A protein surface that mixes hydrocarbon with charge sets a binder two tasks: to cover the nonpolar side chains, and to compensate the polar groups beside them for any water they lose. The site considered here, on an EexN family lipoprotein from Piscirickettsiaceae, is such a surface. It is largely helical, with phenylalanine, isoleucine and valine lying among glutamines, lysines and glutamates.

The target sequence is: MIKNTSKLALAATVALLVGACSEATRSPDWYIQHTHAQANKFTECQQKPELKESPNCIAAVEAEVVISKGNEAIKAYLDEKGLKREL

The starting design, a 66-residue minibinder, is: SETMELAALLIELEELLERLEESPDLKEYVNEVTEYVPEVVLNNVSKEEAIRIVEAIIDRVESKLQ

Backbone model:
């Protein structure tokens, strides 16, 4: 019997067809830790309405809830979660 | 023109913000806010938090006019 190539071929095909538009999915907490990246993503999401419901735009907007309260709120949020601001 | 479209958008956003600030309940304006804010986010935030998000969007539109 020929070895199992169908699972690898399917995975490779899906990755090629979708991966050209994929980017790593980030959590809201990640964006709160990386506020420069959050600001860039938030701006991109407002400039490209077709991305509004994408996972990273949702996460960036969720992060804005905390970030818009200011640096003390960012610190308090991350301290409570045991996370550090990364920039 | 793009500048006139952005200026009109800014006026609409500022009027929405005023209505949100005056309203006792975010639910009255959810349909208008979902044009600008993901619905899943609006379903999980307070009115005050939604106002802050709309303010951030206004800041982005103002930046594009400059």

Every structure and every change in binding described here is computed from a model of the complex, and none is measured.

At the start, the binder's P38, V40 and V41, in a loop and the third helix, gather around target I58 and V61. Its fourth helix runs past target V65, E64, F42, T43 and Q46. All mutations are in the binder, and each mutant is made from and compared with the current lead, initially the starting design.

P38V replaces a loop proline that rests against target K52, I58 and V61. Following this mutation, predicted binding is greatly reduced. The model finds no reliable placement for the mutant. Valine is also nonpolar, so the likely loss is the proline ring, which restrains the backbone while presenting a compact contact surface.

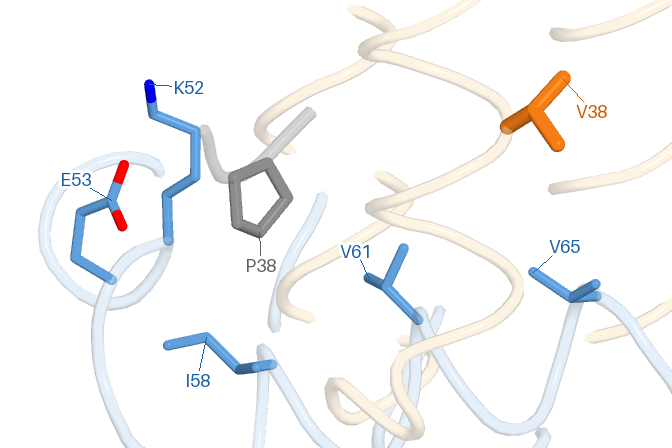
P38V is overlaid on the earlier pose near target K52, I58 and V61, with the old side chain gray, the new one orange and target residues blue. The close-ups each come from a single predicted structure, whose polar contacts are dashed; the text counts only contacts that most of the models share.

E49D shortens a fourth-helix glutamate that lies against target V65. The variant is predicted to bind the target about as well, and the lead is unchanged. Aspartate keeps both the V65 contact and the negative charge, which suggests that exact reach matters little here.

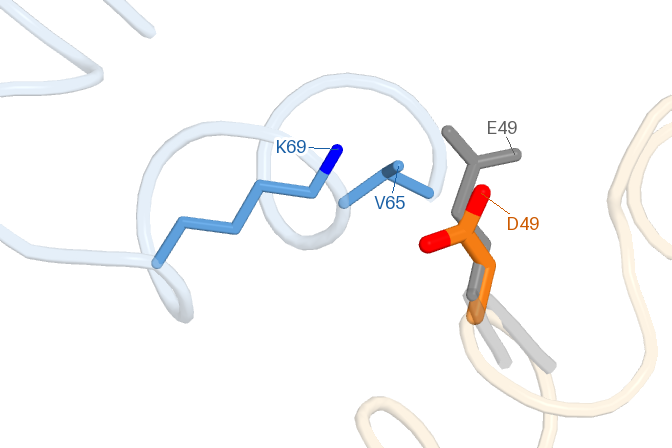
E49D is shown with target V65 and K69.

V37R puts a long cation in place of a loop valine that only grazes target K52 and V61. If we introduce it, we see much looser predicted binding. No dependable complex emerges. So light a contact hardly explains the loss, but the valine may support the binder's own loop, and arginine may be unwelcome near the target's lysines.

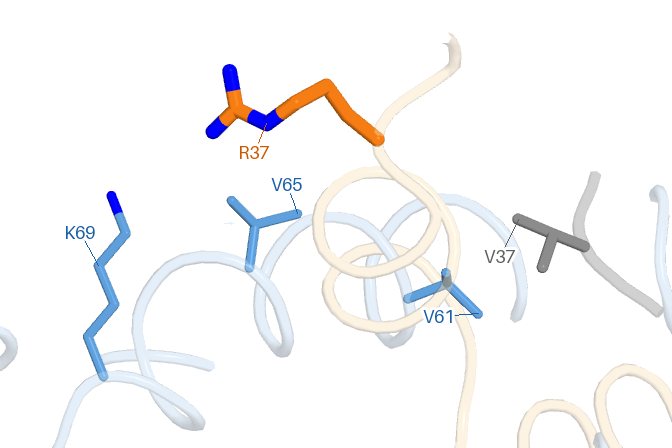
V37R is overlaid on the earlier pose near target V61, V65 and K69.

K64R exchanges one cation for another near the end of the fourth helix, where lysine just reaches target Q47. The predicted binding is much improved, and this mutant becomes the current lead. Arginine makes a fuller contact with Q47. Since the charge is the same, the gain probably comes from the longer reach and broad, flat guanidinium group.

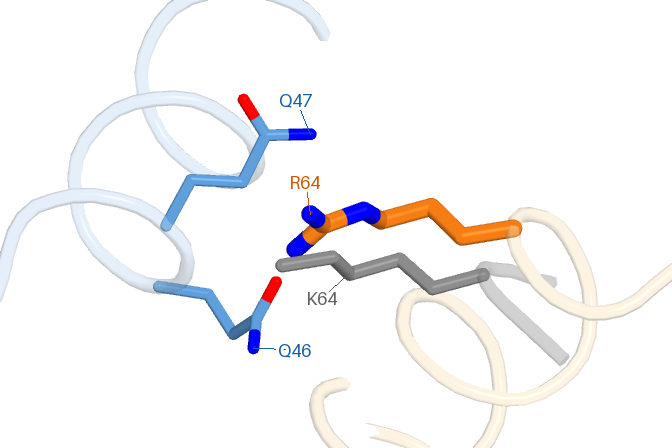
K64R is shown with target Q46 and Q47.

I57T alters a fourth-helix isoleucine that, in the current lead, leans on target F42. Following the mutation, modelled binding falls sharply. The mutant has no well-defined position on the target. Threonine keeps the branched shape but is smaller and carries a hydroxyl, probably a poor substitute for hydrocarbon beside an aromatic ring.

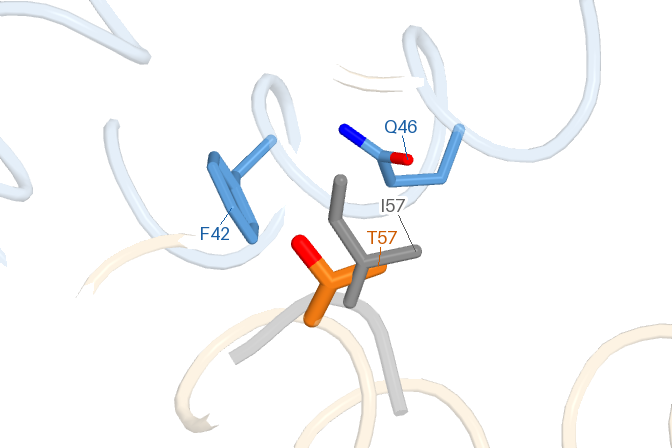
I57T is shown with target F42 and Q46.

L9Y/E35I changes two peripheral residues: L9, in the first helix, brushes target Q46, and E35, in the second, brushes target K52. This variant is predicted to bind far worse. Its placement is uncertain, and neither mutation can be blamed separately. Tyrosine might crowd its neighbors, while isoleucine removes a negative charge near a target lysine.

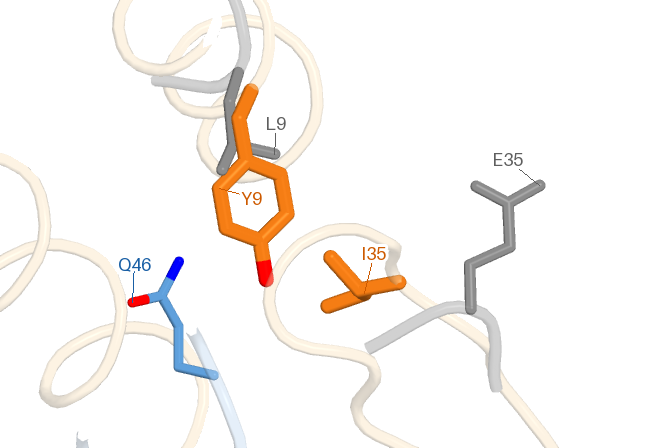
L9Y/E35I is overlaid on the earlier pose, with target Q46 drawn.

Y36E replaces a second-helix tyrosine that has only marginal contact with target K52. If we introduce it, the model gives much looser binding. It cannot settle on a bound arrangement, despite the possibility of pairing glutamate with lysine. The contacts do not account for this; the ring may help hold the binder's own helices together.

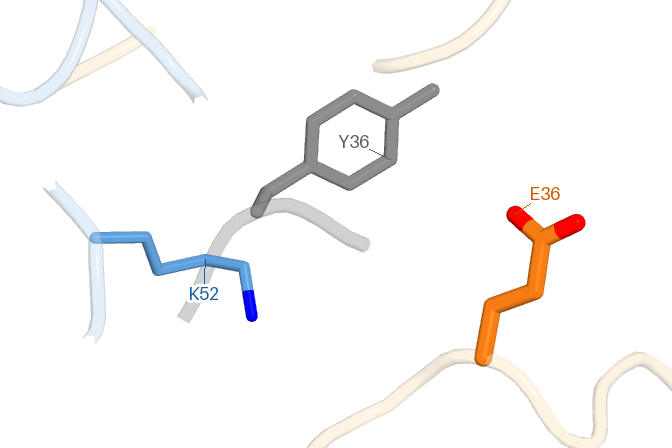
Y36E is overlaid on the earlier pose near target K52.

E39A trims a glutamate at the start of the third helix, where it skims E53 in a target loop. The computed binding improves, and the mutation is carried forward with K64R. Residue 39 now makes a backbone hydrogen bond to E53. Removing a bulky, like-charged side chain plausibly lets the main chain approach closely enough to form it.

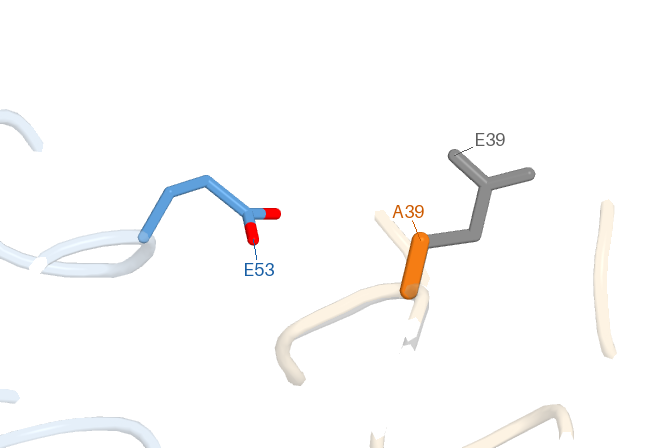
E39A is shown with target E53.

V40A shrinks the next residue, a valine in contact with target I58. Following this mutation, predicted binding is greatly reduced. No trustworthy complex is found. Alanine presumably cannot reach across to the isoleucine, leaving a gap in the nonpolar contact.

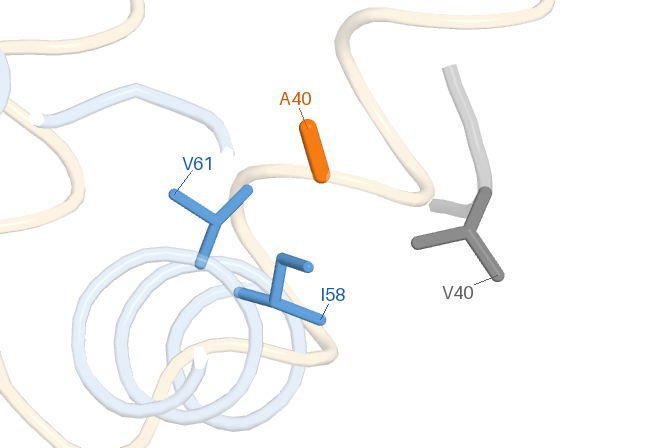
V40A is overlaid on the earlier pose near target I58 and V61.

A39R places a positive charge on the residue whose backbone bonds to target E53. The variant is predicted to bind the target much worse. The hydrogen bond disappears, arginine only skims E53, and elsewhere the binder's R52 loses contact with target S68. Since alanine outperforms long side chains of either charge, small size appears to matter more here than charge pairing.

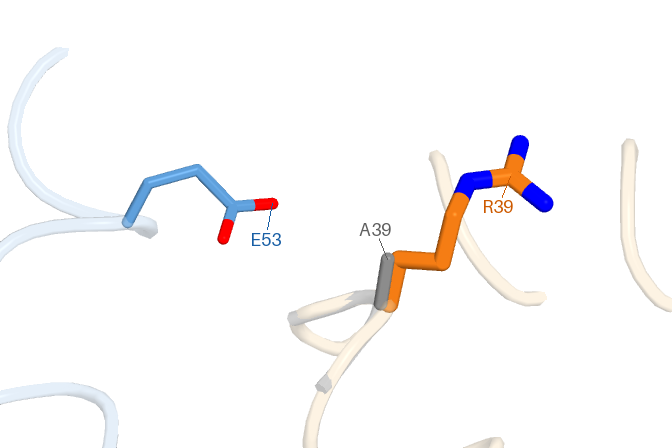
A39R is shown with target E53.

A56S/R64Q changes two fourth-helix residues: A56 sits against target F42 and E64, and R64 against target Q47. If we introduce both, we see tighter predicted binding, and this mutant becomes the current lead. S56 keeps alanine's contacts and adds a hydrogen bond to target E64. The binder's Q64 stays against Q47 and hydrogen-bonds to both target Q46 and Q47, as suits an amide that can donate and accept. Either mutation, or both, could supply the gain.

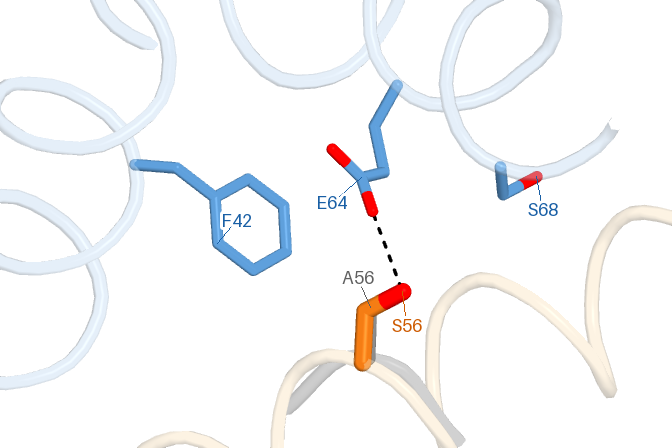
A56S, from the double mutant, is shown with target F42, E64 and S68.

E49G/S56R removes a glutamate that touches target V65 and, in the current lead, forms a salt bridge with target K69; it also enlarges the serine that meets target F42 and E64. The computed binding is greatly weakened. The model offers no credible docking. Glycine gives up the side-chain contacts and may loosen the helix, while arginine may not fit where alanine and serine do, but the two effects cannot be separated.

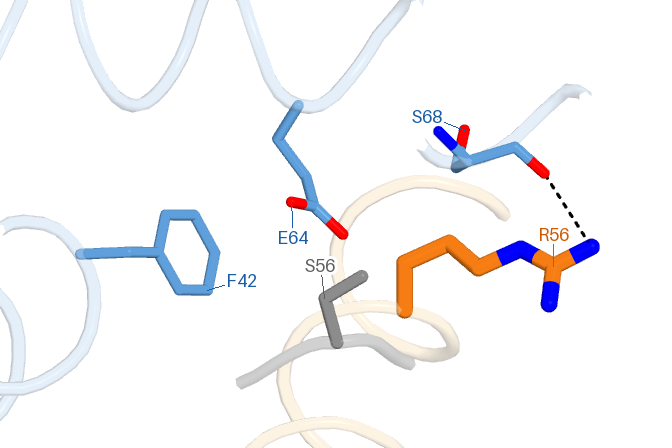
S56R, from the double mutant, is shown with target F42, E64 and S68.

R60H replaces a fourth-helix arginine that lies against target F42 and hydrogen-bonds to target T43. Following the mutation, predicted binding is greatly reduced. Histidine touches T43 and Q46 but retains neither original interaction. The binder's I57 shifts from target F42 to Q46, and the hydrogen bonds from binder A39 to target E53 and from binder Q64 to target Q46 are lost. The shorter, stiffer side chain seems to change how the whole binder sits.

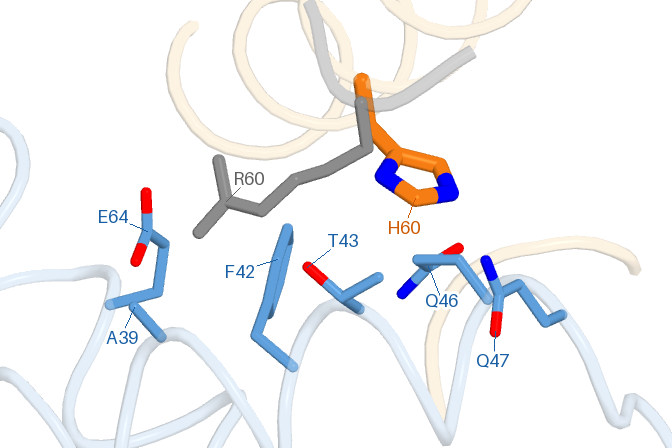
R60H is shown with target F42, T43, Q46 and their neighbors.

R60S tries a small polar residue in place of the same arginine, at target F42 and T43. This variant is also predicted to bind far worse. Serine keeps the F42 contact and a hydrogen bond to T43, yet the bonds from binder A39 and Q64 to target E53 and Q46 again disappear. Together, the two mutants suggest that arginine's length, and perhaps its charge, helps to seat the binder in a way that local contacts alone do not.

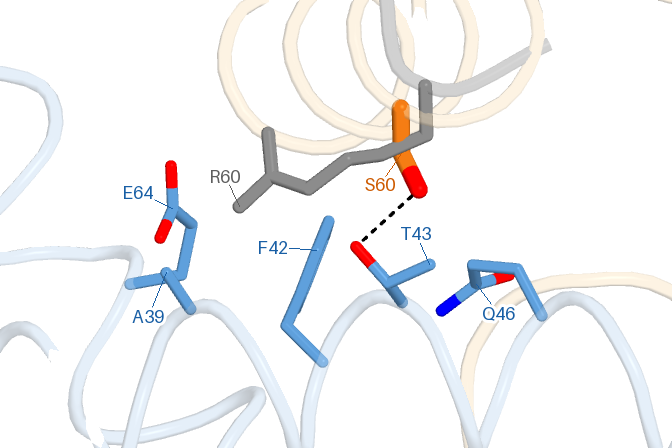
R60S is shown with target F42, T43, Q46 and their neighbors.

V41N substitutes an amide for the third-helix valine that meets target V61. If we introduce it, we see much looser modelled binding. The bound position becomes uncertain. Asparagine is similar in size, so the likely cost is a polar group pressed against hydrocarbon that cannot hydrogen-bond with it.

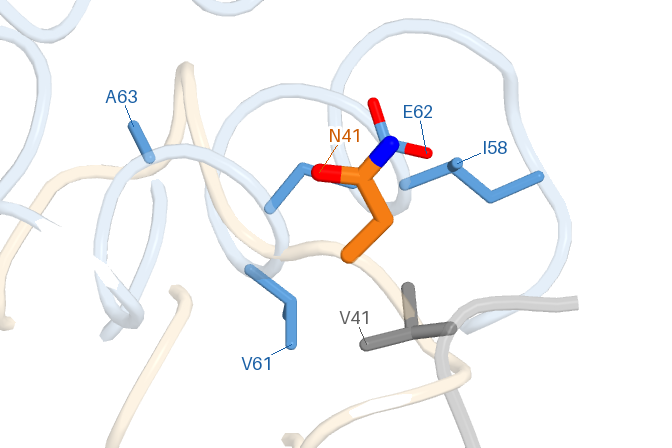
V41N is overlaid on the earlier pose near target I58, V61 and E62.

E49D/Q64T shortens both the glutamate at target V65 and K69 and the glutamine bonded to target Q46 and Q47. The predicted binding is much weakened relative to the current lead. D49 preserves its contact and salt bridge, whereas T64 scarcely reaches Q47 and makes neither hydrogen bond. The bonds from binder A39 to target E53 and binder R60 to target T43 also go, while binder I57 gains contact with Q46. Because E49D alone was neutral earlier, the short threonine is the likelier cause, although that comparison used a different lead.

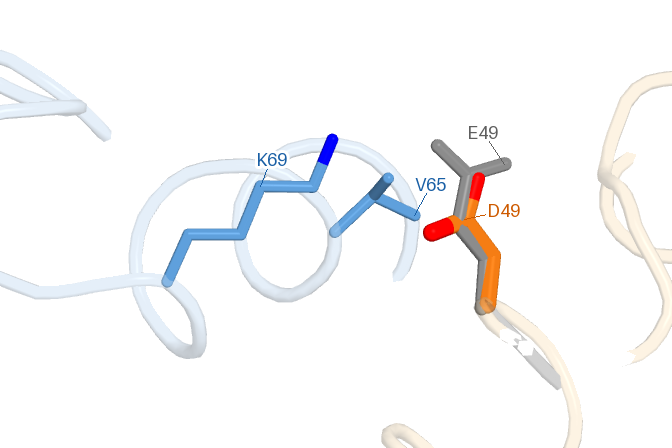
E49D, from the double mutant, is shown with target V65 and K69.

E49Y puts an aromatic ring in place of the glutamate that touches target V65 and pairs with target K69. Following this mutation, computed binding is greatly reduced. No convincing complex results. Tyrosine cannot form the salt bridge and may be too bulky, consistent with a position that accepts either acidic residue.

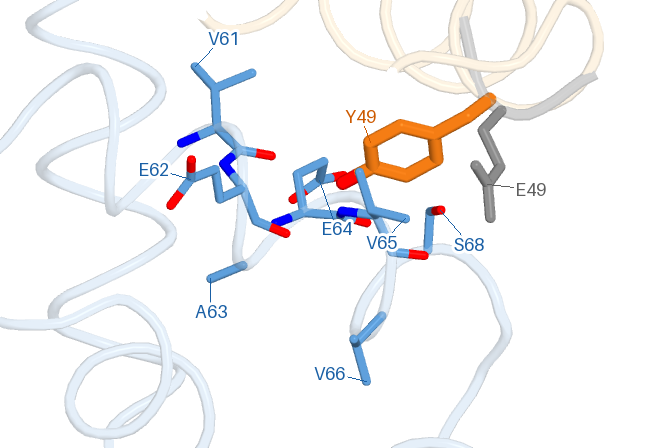
E49Y is overlaid on the earlier pose near target V65 and the surrounding helix.

The best design overall is the lead produced by A56S/R64Q, which differs from the start by E39A/A56S/K64Q. It is predicted to bind far better than the starting design, and the model is confident of its interface.

Its sequence is: SETMELAALLIELEELLERLEESPDLKEYVNEVTEYVPAVVLNNVSKEEAIRIVESIIDRVESQLQ

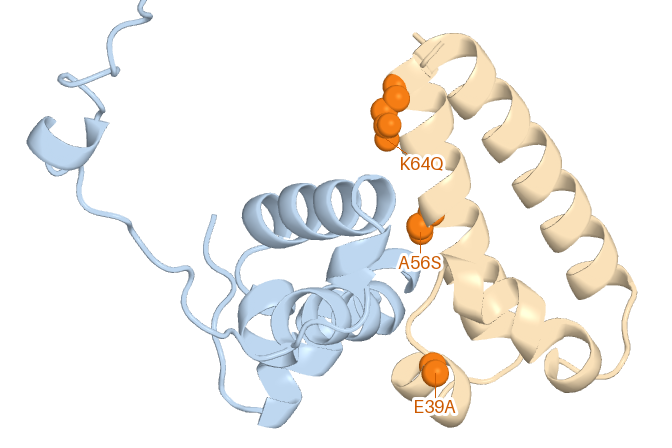
The final complex is shown with the target pale blue, the binder pale orange and the side chains that differ from the start as orange spheres.

For this target, the predictions favor a closely fitted nonpolar center. The binder's P38, V40 and V41 cover target I58 and V61, and its I57 meets target F42; the replacements tried, whether smaller, more polar or lacking the proline ring, all fare badly. Binder I53, against target V61 and V65, belongs to this center but is untested.

Around it, they favor polar groups of suitable reach: arginine at binder position 60 for target F42 and T43, an acid at 49 near target V65 and K69, and serine at 56 for target E64 together with glutamine at 64 for target Q46 and Q47. Position 39 does best with a small side chain that lets its backbone meet target E53. The predictions argue against adding bulky residues at 39 or 49, and probably 56, against shortening residue 60, and against putting charges on Y36 or V37, which appear to matter more than their light contact with the target would suggest.